Student: A leucine on a strand of the target, a PqqD family protein from the Terrabacteria group, meets both a helix and strands of this 72-residue minibinder.

Target: MKISKEFMLREIAGEYIVVPTGQAVFRFMGLITVNEVGAFLWETLQNQACTEQQLTNLVCEMYQVEEKVARQDVEEFVKALKEREILE

Starting binder: GEVVVLKSIPKEEFASMSEEEREKFLKEVVQSEDFKEARRRYKSKEPLVFILGSEKEKIDENMLVFAVSLPN

Co-folded model of the target and the binder:
Amino acid sequence: MKISKEFMLREIAGEYIVVPTGQAVFRFMGLITVNEVGAFLWETLQNQACTEQQLTNLVCEMYQVEEKVARQDVEEFVKALKEREILE
Amino acid sequence: GEVVVLKSIPKEEFASMSEEEREKFLKEVVQSEDFKEARRRYKSKEPLVFILGSEKEKIDENMLVFAVSLPN
Repeated sequence: MKISKEFMLREIAGEYIVVPTGQAVFRFMGLITVNEVGAFLWETLQNQACTEQQLTNLVCEMYQVEEKVARQDVEEFVKALKEREILE
Repeated sequence: GEVVVLKSIPKEEFASMSEEEREKFLKEVVQSEDFKEARRRYKSKEPLVFILGSEKEKIDENMLVFAVSLPN
């Protein structure tokens, strides 16, 4: 899975905000913000395709959390992006 | 959960904005008091990955609505 190029991440007033571009604007999206970890996952998925397990491993490595915790957060992140048609 | 509307804008108007204009508009959304309150309530429940967003729903086919759903 990979992030569509019709979306970009911006840091605005201390928030990491997902911004639709082009035709994605006409698809209703609403407001999405992510925290620092979410921004890291976003940049990873924007540059390369990853599986949920690969993302979970990256979170564990970078933030030294248990796999169970990282997996739950990655699953929620991916689910939220899929629901909004951001993932390819 | 409770839905709080932050701002709305005609879809054609938002789509016609430059990147600079969209960033200014979004800045106003995230600096609003309603957003700050939602951020406080929502942040306490999602420590690692945090997404605030509205449900994909049609209020008016011509309007883009920026809203957040608060957890119970």

How are changes to the binder judged?

Tutor: Every effect rests on a model's rating of a predicted interface, so structures and outcomes are computed, not measured. That leucine is the target's Leu31.

Student: The binder's Glu12, in helix 1, grazes target Phe26, while Glu23, in helix 2, forms a salt bridge with target Arg10 and rests against Ile12. Say whether Glu12→Leu + Glu23→Asn raises predicted binding.

Tutor: It doesn't; binding is about flat, so neither change stays. The pose shifts, and Leu12 settles against Phe26 while Asn23 hardly reaches its partners. Gain and loss may cancel.

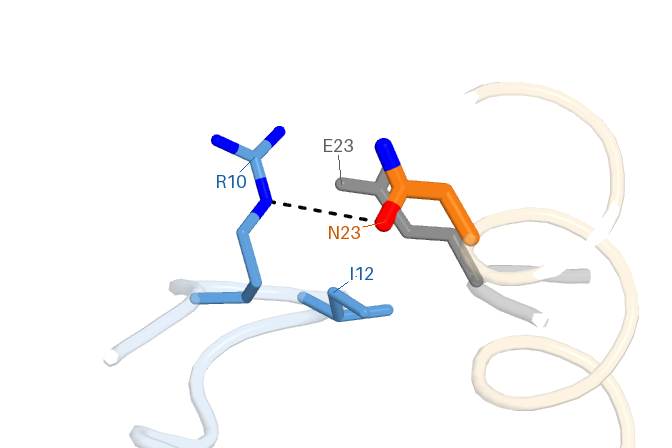
Glu23→Asn beside target Arg10 and Ile12, with the old side chain gray, the new one orange and target residues blue. Dashes in these pictures mark polar contacts in a single prediction; a bond that most other predictions lack is treated as absent in the text.

Student: Val29, in binder helix 2, only brushes target Leu31. How would Val29→Ile change engagement?

Tutor: It leaves modelled engagement essentially unchanged, and valine stays. Isoleucine also just brushes Leu31, so its extra carbon seems to add little.

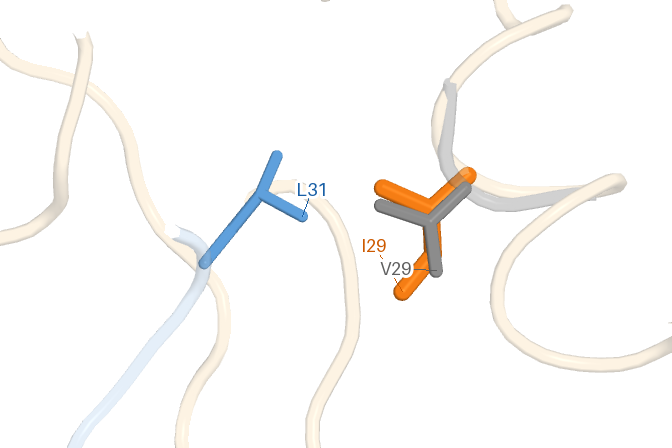
Val29→Ile near target Leu31.

Student: Glu23→Met + Phe66→Asn replaces the binder's salt-bridging glutamate and a strand 3 ring lying on target Leu31. Is this variant predicted to bind less or more avidly than the best design so far?

Tutor: About equally avidly, so it is set aside. Met23 lies against target Arg10 and Ile12, while Asn66 skims Gly30 and Leu31. Nonpolar contact may compensate for the salt bridge.

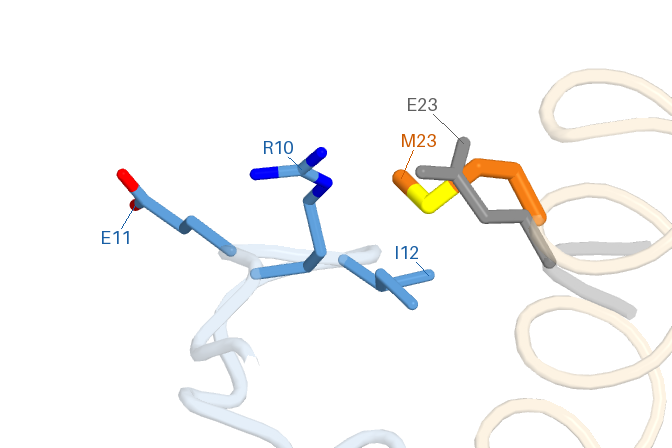
Glu23→Met with target Arg10, Glu11 and Ile12.

Student: Val49, in a binder loop, touches target Phe77. Can Val49→Pro be regarded as beneficial?

Tutor: Yes, it is predicted to be beneficial, and it is kept. Proline nestles among target Val37, Leu41, Asp73, Val74 and Phe77, and binder Phe50 gains backbone hydrogen bonds to target Asn35. The ring probably restrains the loop in a fitting shape.

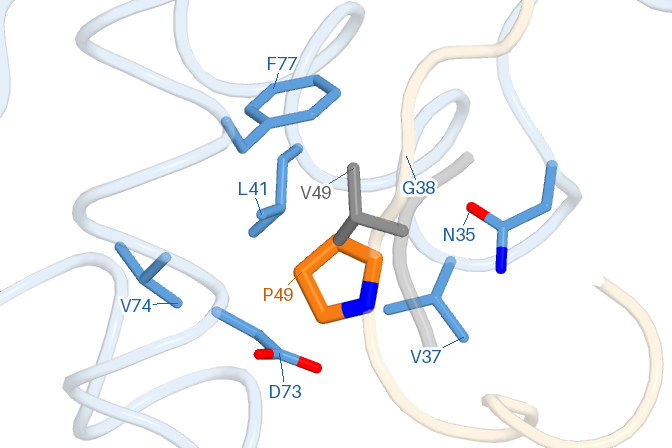
Val49→Pro among target Asn35, Val37, Leu41, Asp73, Val74 and Phe77.

Student: Val30, in binder helix 2, leans on target Glu15 and Ile17. Say whether Val30→Asn raises binding.

Tutor: It doesn't; computed binding is about level, and valine remains. Asparagine hydrogen-bonds to the target backbone at Glu11 and Ala13 in a different pose, perhaps an even trade for the packing.

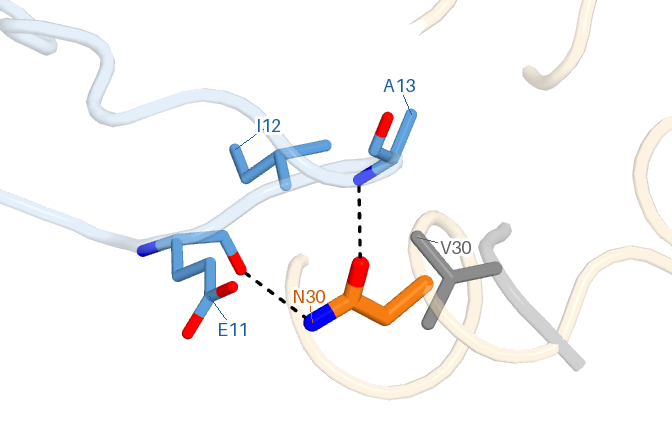
Val30→Asn near target Glu11, Ile12 and Ala13, with the old binder overlaid on the new pose.

Student: The binder's loop residue Phe50 rests on target Asn35 as well as bonding to it. How would Val30→Ala + Phe50→His, which also trims that valine, change engagement?

Tutor: It weakens predicted engagement and is dropped. His50 preserves the Asn35 contacts, while Ala30 keeps target Glu15 but loses Ile17. Either reduced packing or the more polar ring could be responsible.

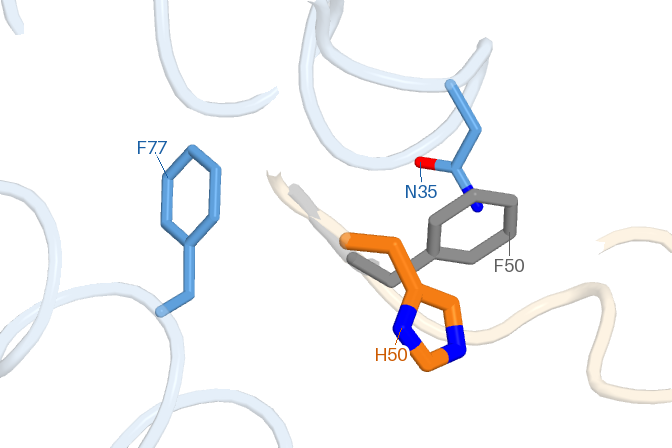
Phe50→His beside target Asn35 and Phe77.

Student: Leu26, in binder helix 2, contacts target Ile12 and Ile17. Leu48, in the loop, touches target Asp73 and bonds through its backbone to Asn35. Does Leu26→Ile + Leu48→Tyr bind less or more avidly?

Tutor: Less avidly, by prediction, so both leucines stay. Ile26 retains its partners, but Tyr48 only grazes Asn35. The bulky ring may fit the loop poorly, though neither change is tested alone.

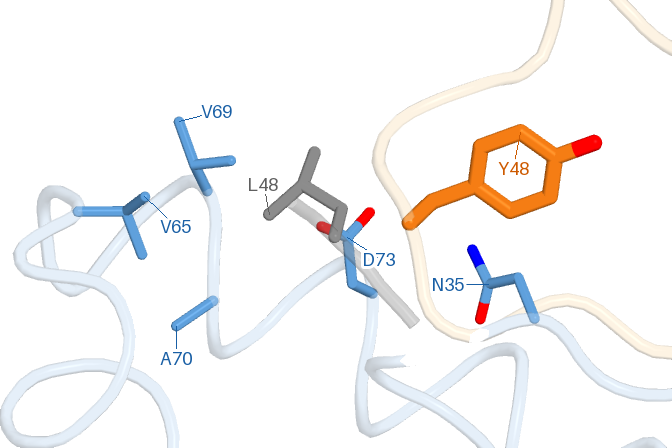
Leu48→Tyr with target Asn35, Val69, Ala70 and Asp73.

Student: Lys11, in binder helix 1, currently has no stable contact, while Phe35, in helix 3, sits against target Glu15, Leu31 and Thr33. Can Lys11→Arg + Phe35→Tyr be considered beneficial?

Tutor: Yes, it benefits modelled engagement, and both carry forward. Arg11 hydrogen-bonds to the target backbone at Val25 and Phe28 and lies on Phe26. Tyr35 adds hydrogen bonds to Glu15 and Thr33. Either set could explain the gain.

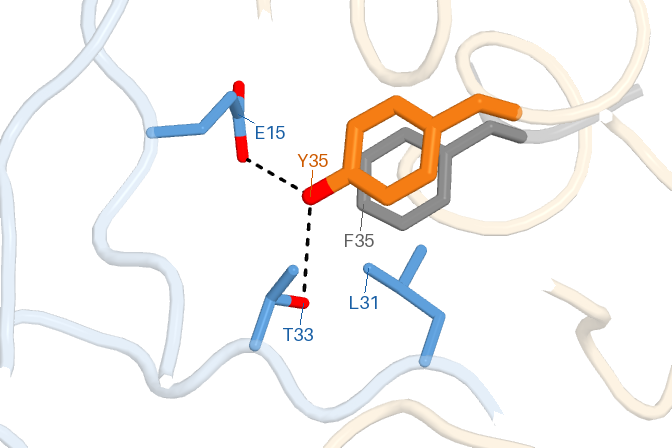
Phe35→Tyr beside target Glu15, Leu31 and Thr33.

Student: In binder strand 2, Leu52 pairs backbones with target Thr33, and Gly53 scarcely meets target Leu31 and Arg84. Say whether Leu52→Gln + Gly53→Ile raises binding.

Tutor: It does in the prediction, and both are kept. Gln52 maintains the pairing, while Ile53 presses against target Ile32 and Arg84, plausibly filling space that glycine leaves empty. Binder Phe50 also gains target Val37 and Leu41, although binder Tyr35 loses Thr33.

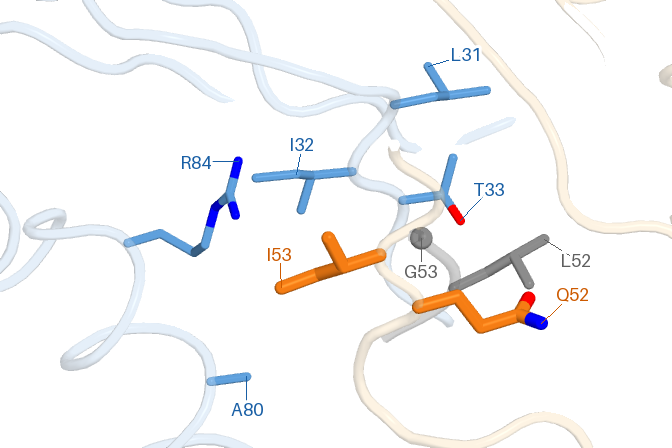
Leu52→Gln + Gly53→Ile with target Leu31, Ile32, Thr33 and Arg84.

Student: Binder Phe50 now sits among target Val37, Leu41, Val59, Asp73 and Phe77. How would Phe50→Pro change engagement?

Tutor: It weakens computed engagement and is discarded. Proline keeps the backbone bond to target Asn35 but reaches only Asp73 and Phe77 in that pocket. It is probably too small to fill it.

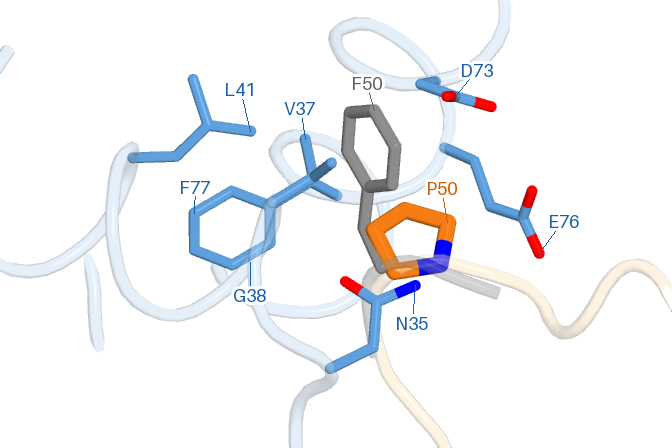
Phe50→Pro among target Asn35, Val37, Leu41, Asp73 and Phe77.

Student: With binder Ile53 against target Ile32 and Arg84, is Ile53→Leu expected to bind less or more avidly than the best design so far?

Tutor: Less avidly, so isoleucine stays. Leucine loses both partners and merely skims target Met29 and Leu31. Since the two are the same size, branching next to the backbone, which suits strands, likely matters.

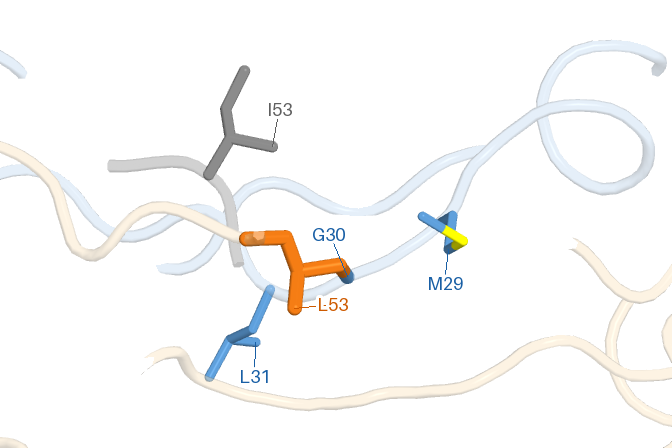
Ile53→Leu near target Met29, Gly30 and Leu31, with the old binder overlaid on the new pose.

Student: Phe14, in binder helix 1, covers target Val19, Pro20 and Val25. Binder Tyr35 touches target Leu31 and hydrogen-bonds to Glu15. Can Phe14→Val + Tyr35→Arg be regarded as beneficial?

Tutor: No, it is predicted to be highly detrimental and is dropped. Arg35 forms a salt bridge with Glu15 but leaves Leu31. Val14 hardly reaches Val25, and binder Arg11 and Glu12 lose target Phe26, suggesting that helix 1 loosens.

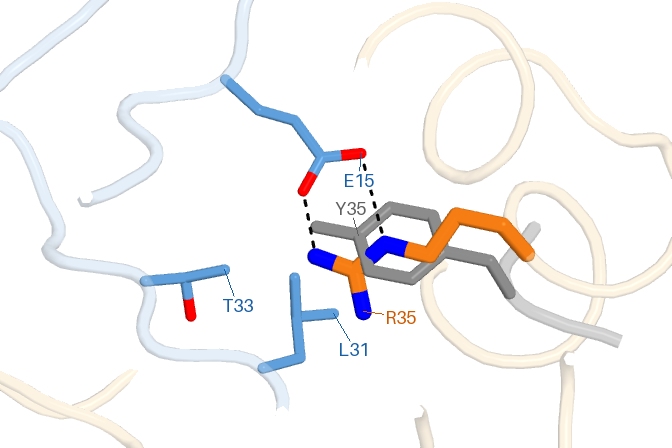
Tyr35→Arg with target Glu15, Leu31 and Thr33.

Student: Phe50→Leu + Ser54→Val alters the binder's pocket-filling ring and a strand 2 serine whose backbone pairs with target Leu31. Say whether it raises binding.

Tutor: It doesn't; it lowers predicted binding, and neither change stays. Val54 keeps the pairing. Leu50 touches target Val37, Gly38 and Asp73 but misses Leu41, Val59 and Phe77, so an underfilled pocket is a plausible cause.

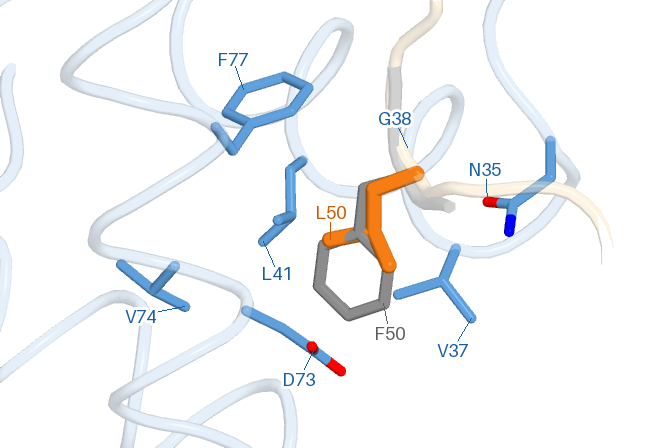
Phe50→Leu among target Val37, Gly38, Leu41, Asp73 and Phe77.

Student: How would Phe14→Ile alone, replacing the binder's ring over target Val19, Pro20 and Val25, change engagement?

Tutor: It greatly weakens modelled engagement, so phenylalanine remains. Ile14 finds no lasting contact, the pose shifts, and binder Arg11 and Glu12 again lose target Phe26. The ring's reach appears to seat the whole helix.

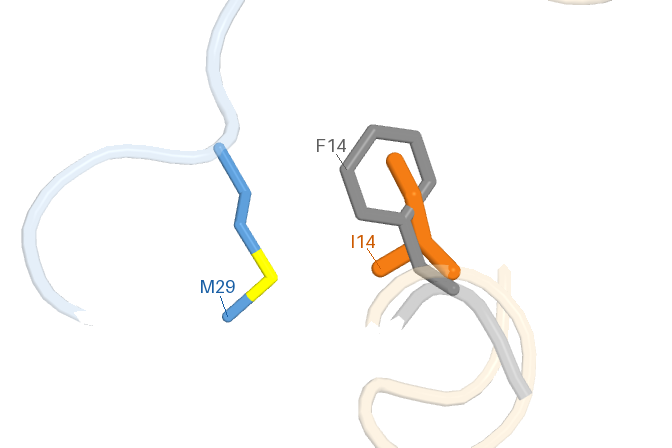
Phe14→Ile with target Met29, the old binder overlaid on the new pose.

Student: Tyr35→Phe removes the binder hydroxyl bonded to target Glu15. Does this variant bind less or more avidly?

Tutor: More avidly in the model, and it is kept. The ring still lies on target Glu15 and Leu31, and binder Arg39 gains a hydrogen bond to target Thr33, perhaps because the hydroxyl is out of its way. This hints that Arg11 drives the earlier paired gain, though the surroundings have since changed.

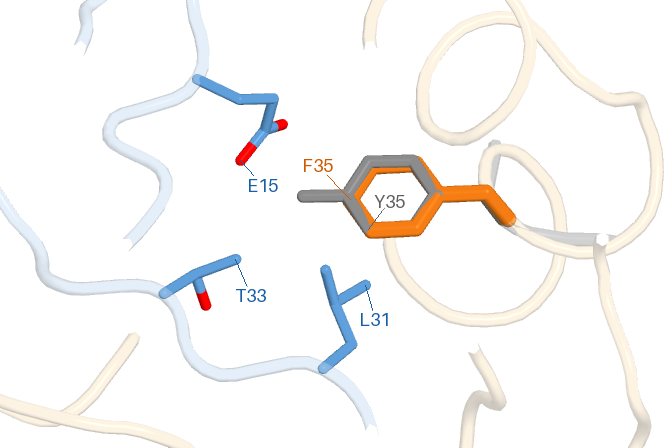
Tyr35→Phe beside target Glu15, Leu31 and Thr33.

Student: Leu6, in binder strand 1, brushes target Leu31, and Ala67, in strand 3, brushes target Gly30 and Leu31. Can Leu6→Phe + Ala67→Met be considered beneficial?

Tutor: No, it is computed to be highly detrimental and is rejected. Phe6 rests on Leu31 and Met67 stays marginal, while binder Glu23 and Leu26 lose target Ile12 and Ile17, respectively. Added bulk may displace helix 2, but the contacts don't fully explain so large a drop.

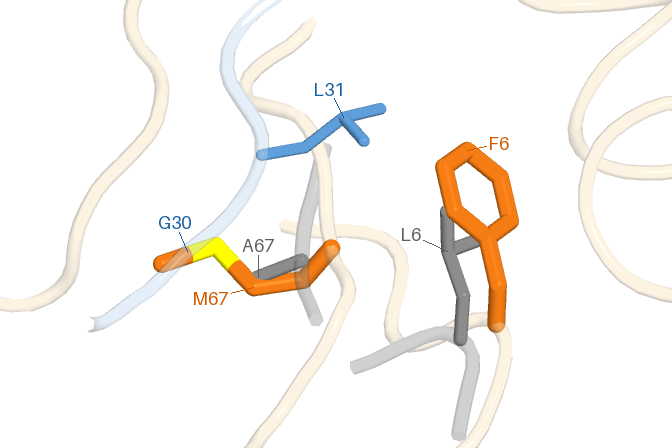
Leu6→Phe + Ala67→Met near target Gly30 and Leu31.

Student: Which design is best overall?

Tutor: The one carrying Lys11→Arg + Val49→Pro + Leu52→Gln + Gly53→Ile, with position 35 back to phenylalanine. It is predicted to bind far better than the start, with a confidently modelled interface.

Final binder: GEVVVLKSIPREEFASMSEEEREKFLKEVVQSEDFKEARRRYKSKEPLPFIQISEKEKIDENMLVFAVSLPN

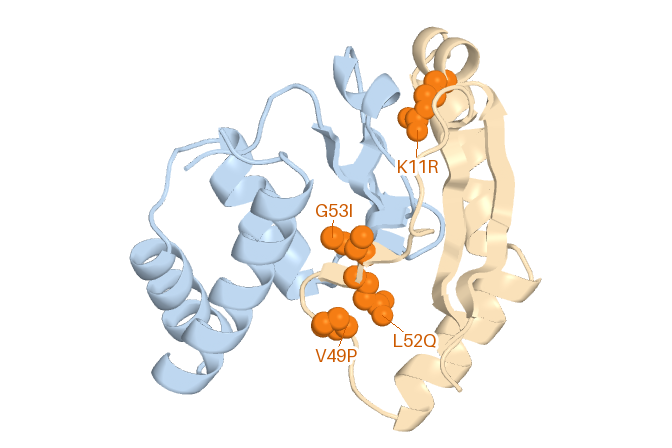
The final complex, with the target pale blue, the binder pale orange and side chains that differ from the start as orange spheres.

Student: What does this target want from a binder?

Tutor: The predictions favor two aromatic anchors on the binder: Phe14 over target Val19, Pro20 and Val25, and Phe50, preceded by Pro49, in the largely nonpolar pocket around target Leu41 and Phe77. They favor a strand pairing its backbone with target Leu31 and Thr33, with Ile53 reaching target Ile32 and Arg84. Binder position 35 does best as phenylalanine, and Arg11 probably helps by bonding to the target backbone. Binder positions 23, 29 and 30 tolerate some substitution.

The predictions argue against smaller side chains at either anchor and against leucine at 53. Less certainly, since those changes come in pairs, they discourage extra bulk at binder positions 6, 48 and 67.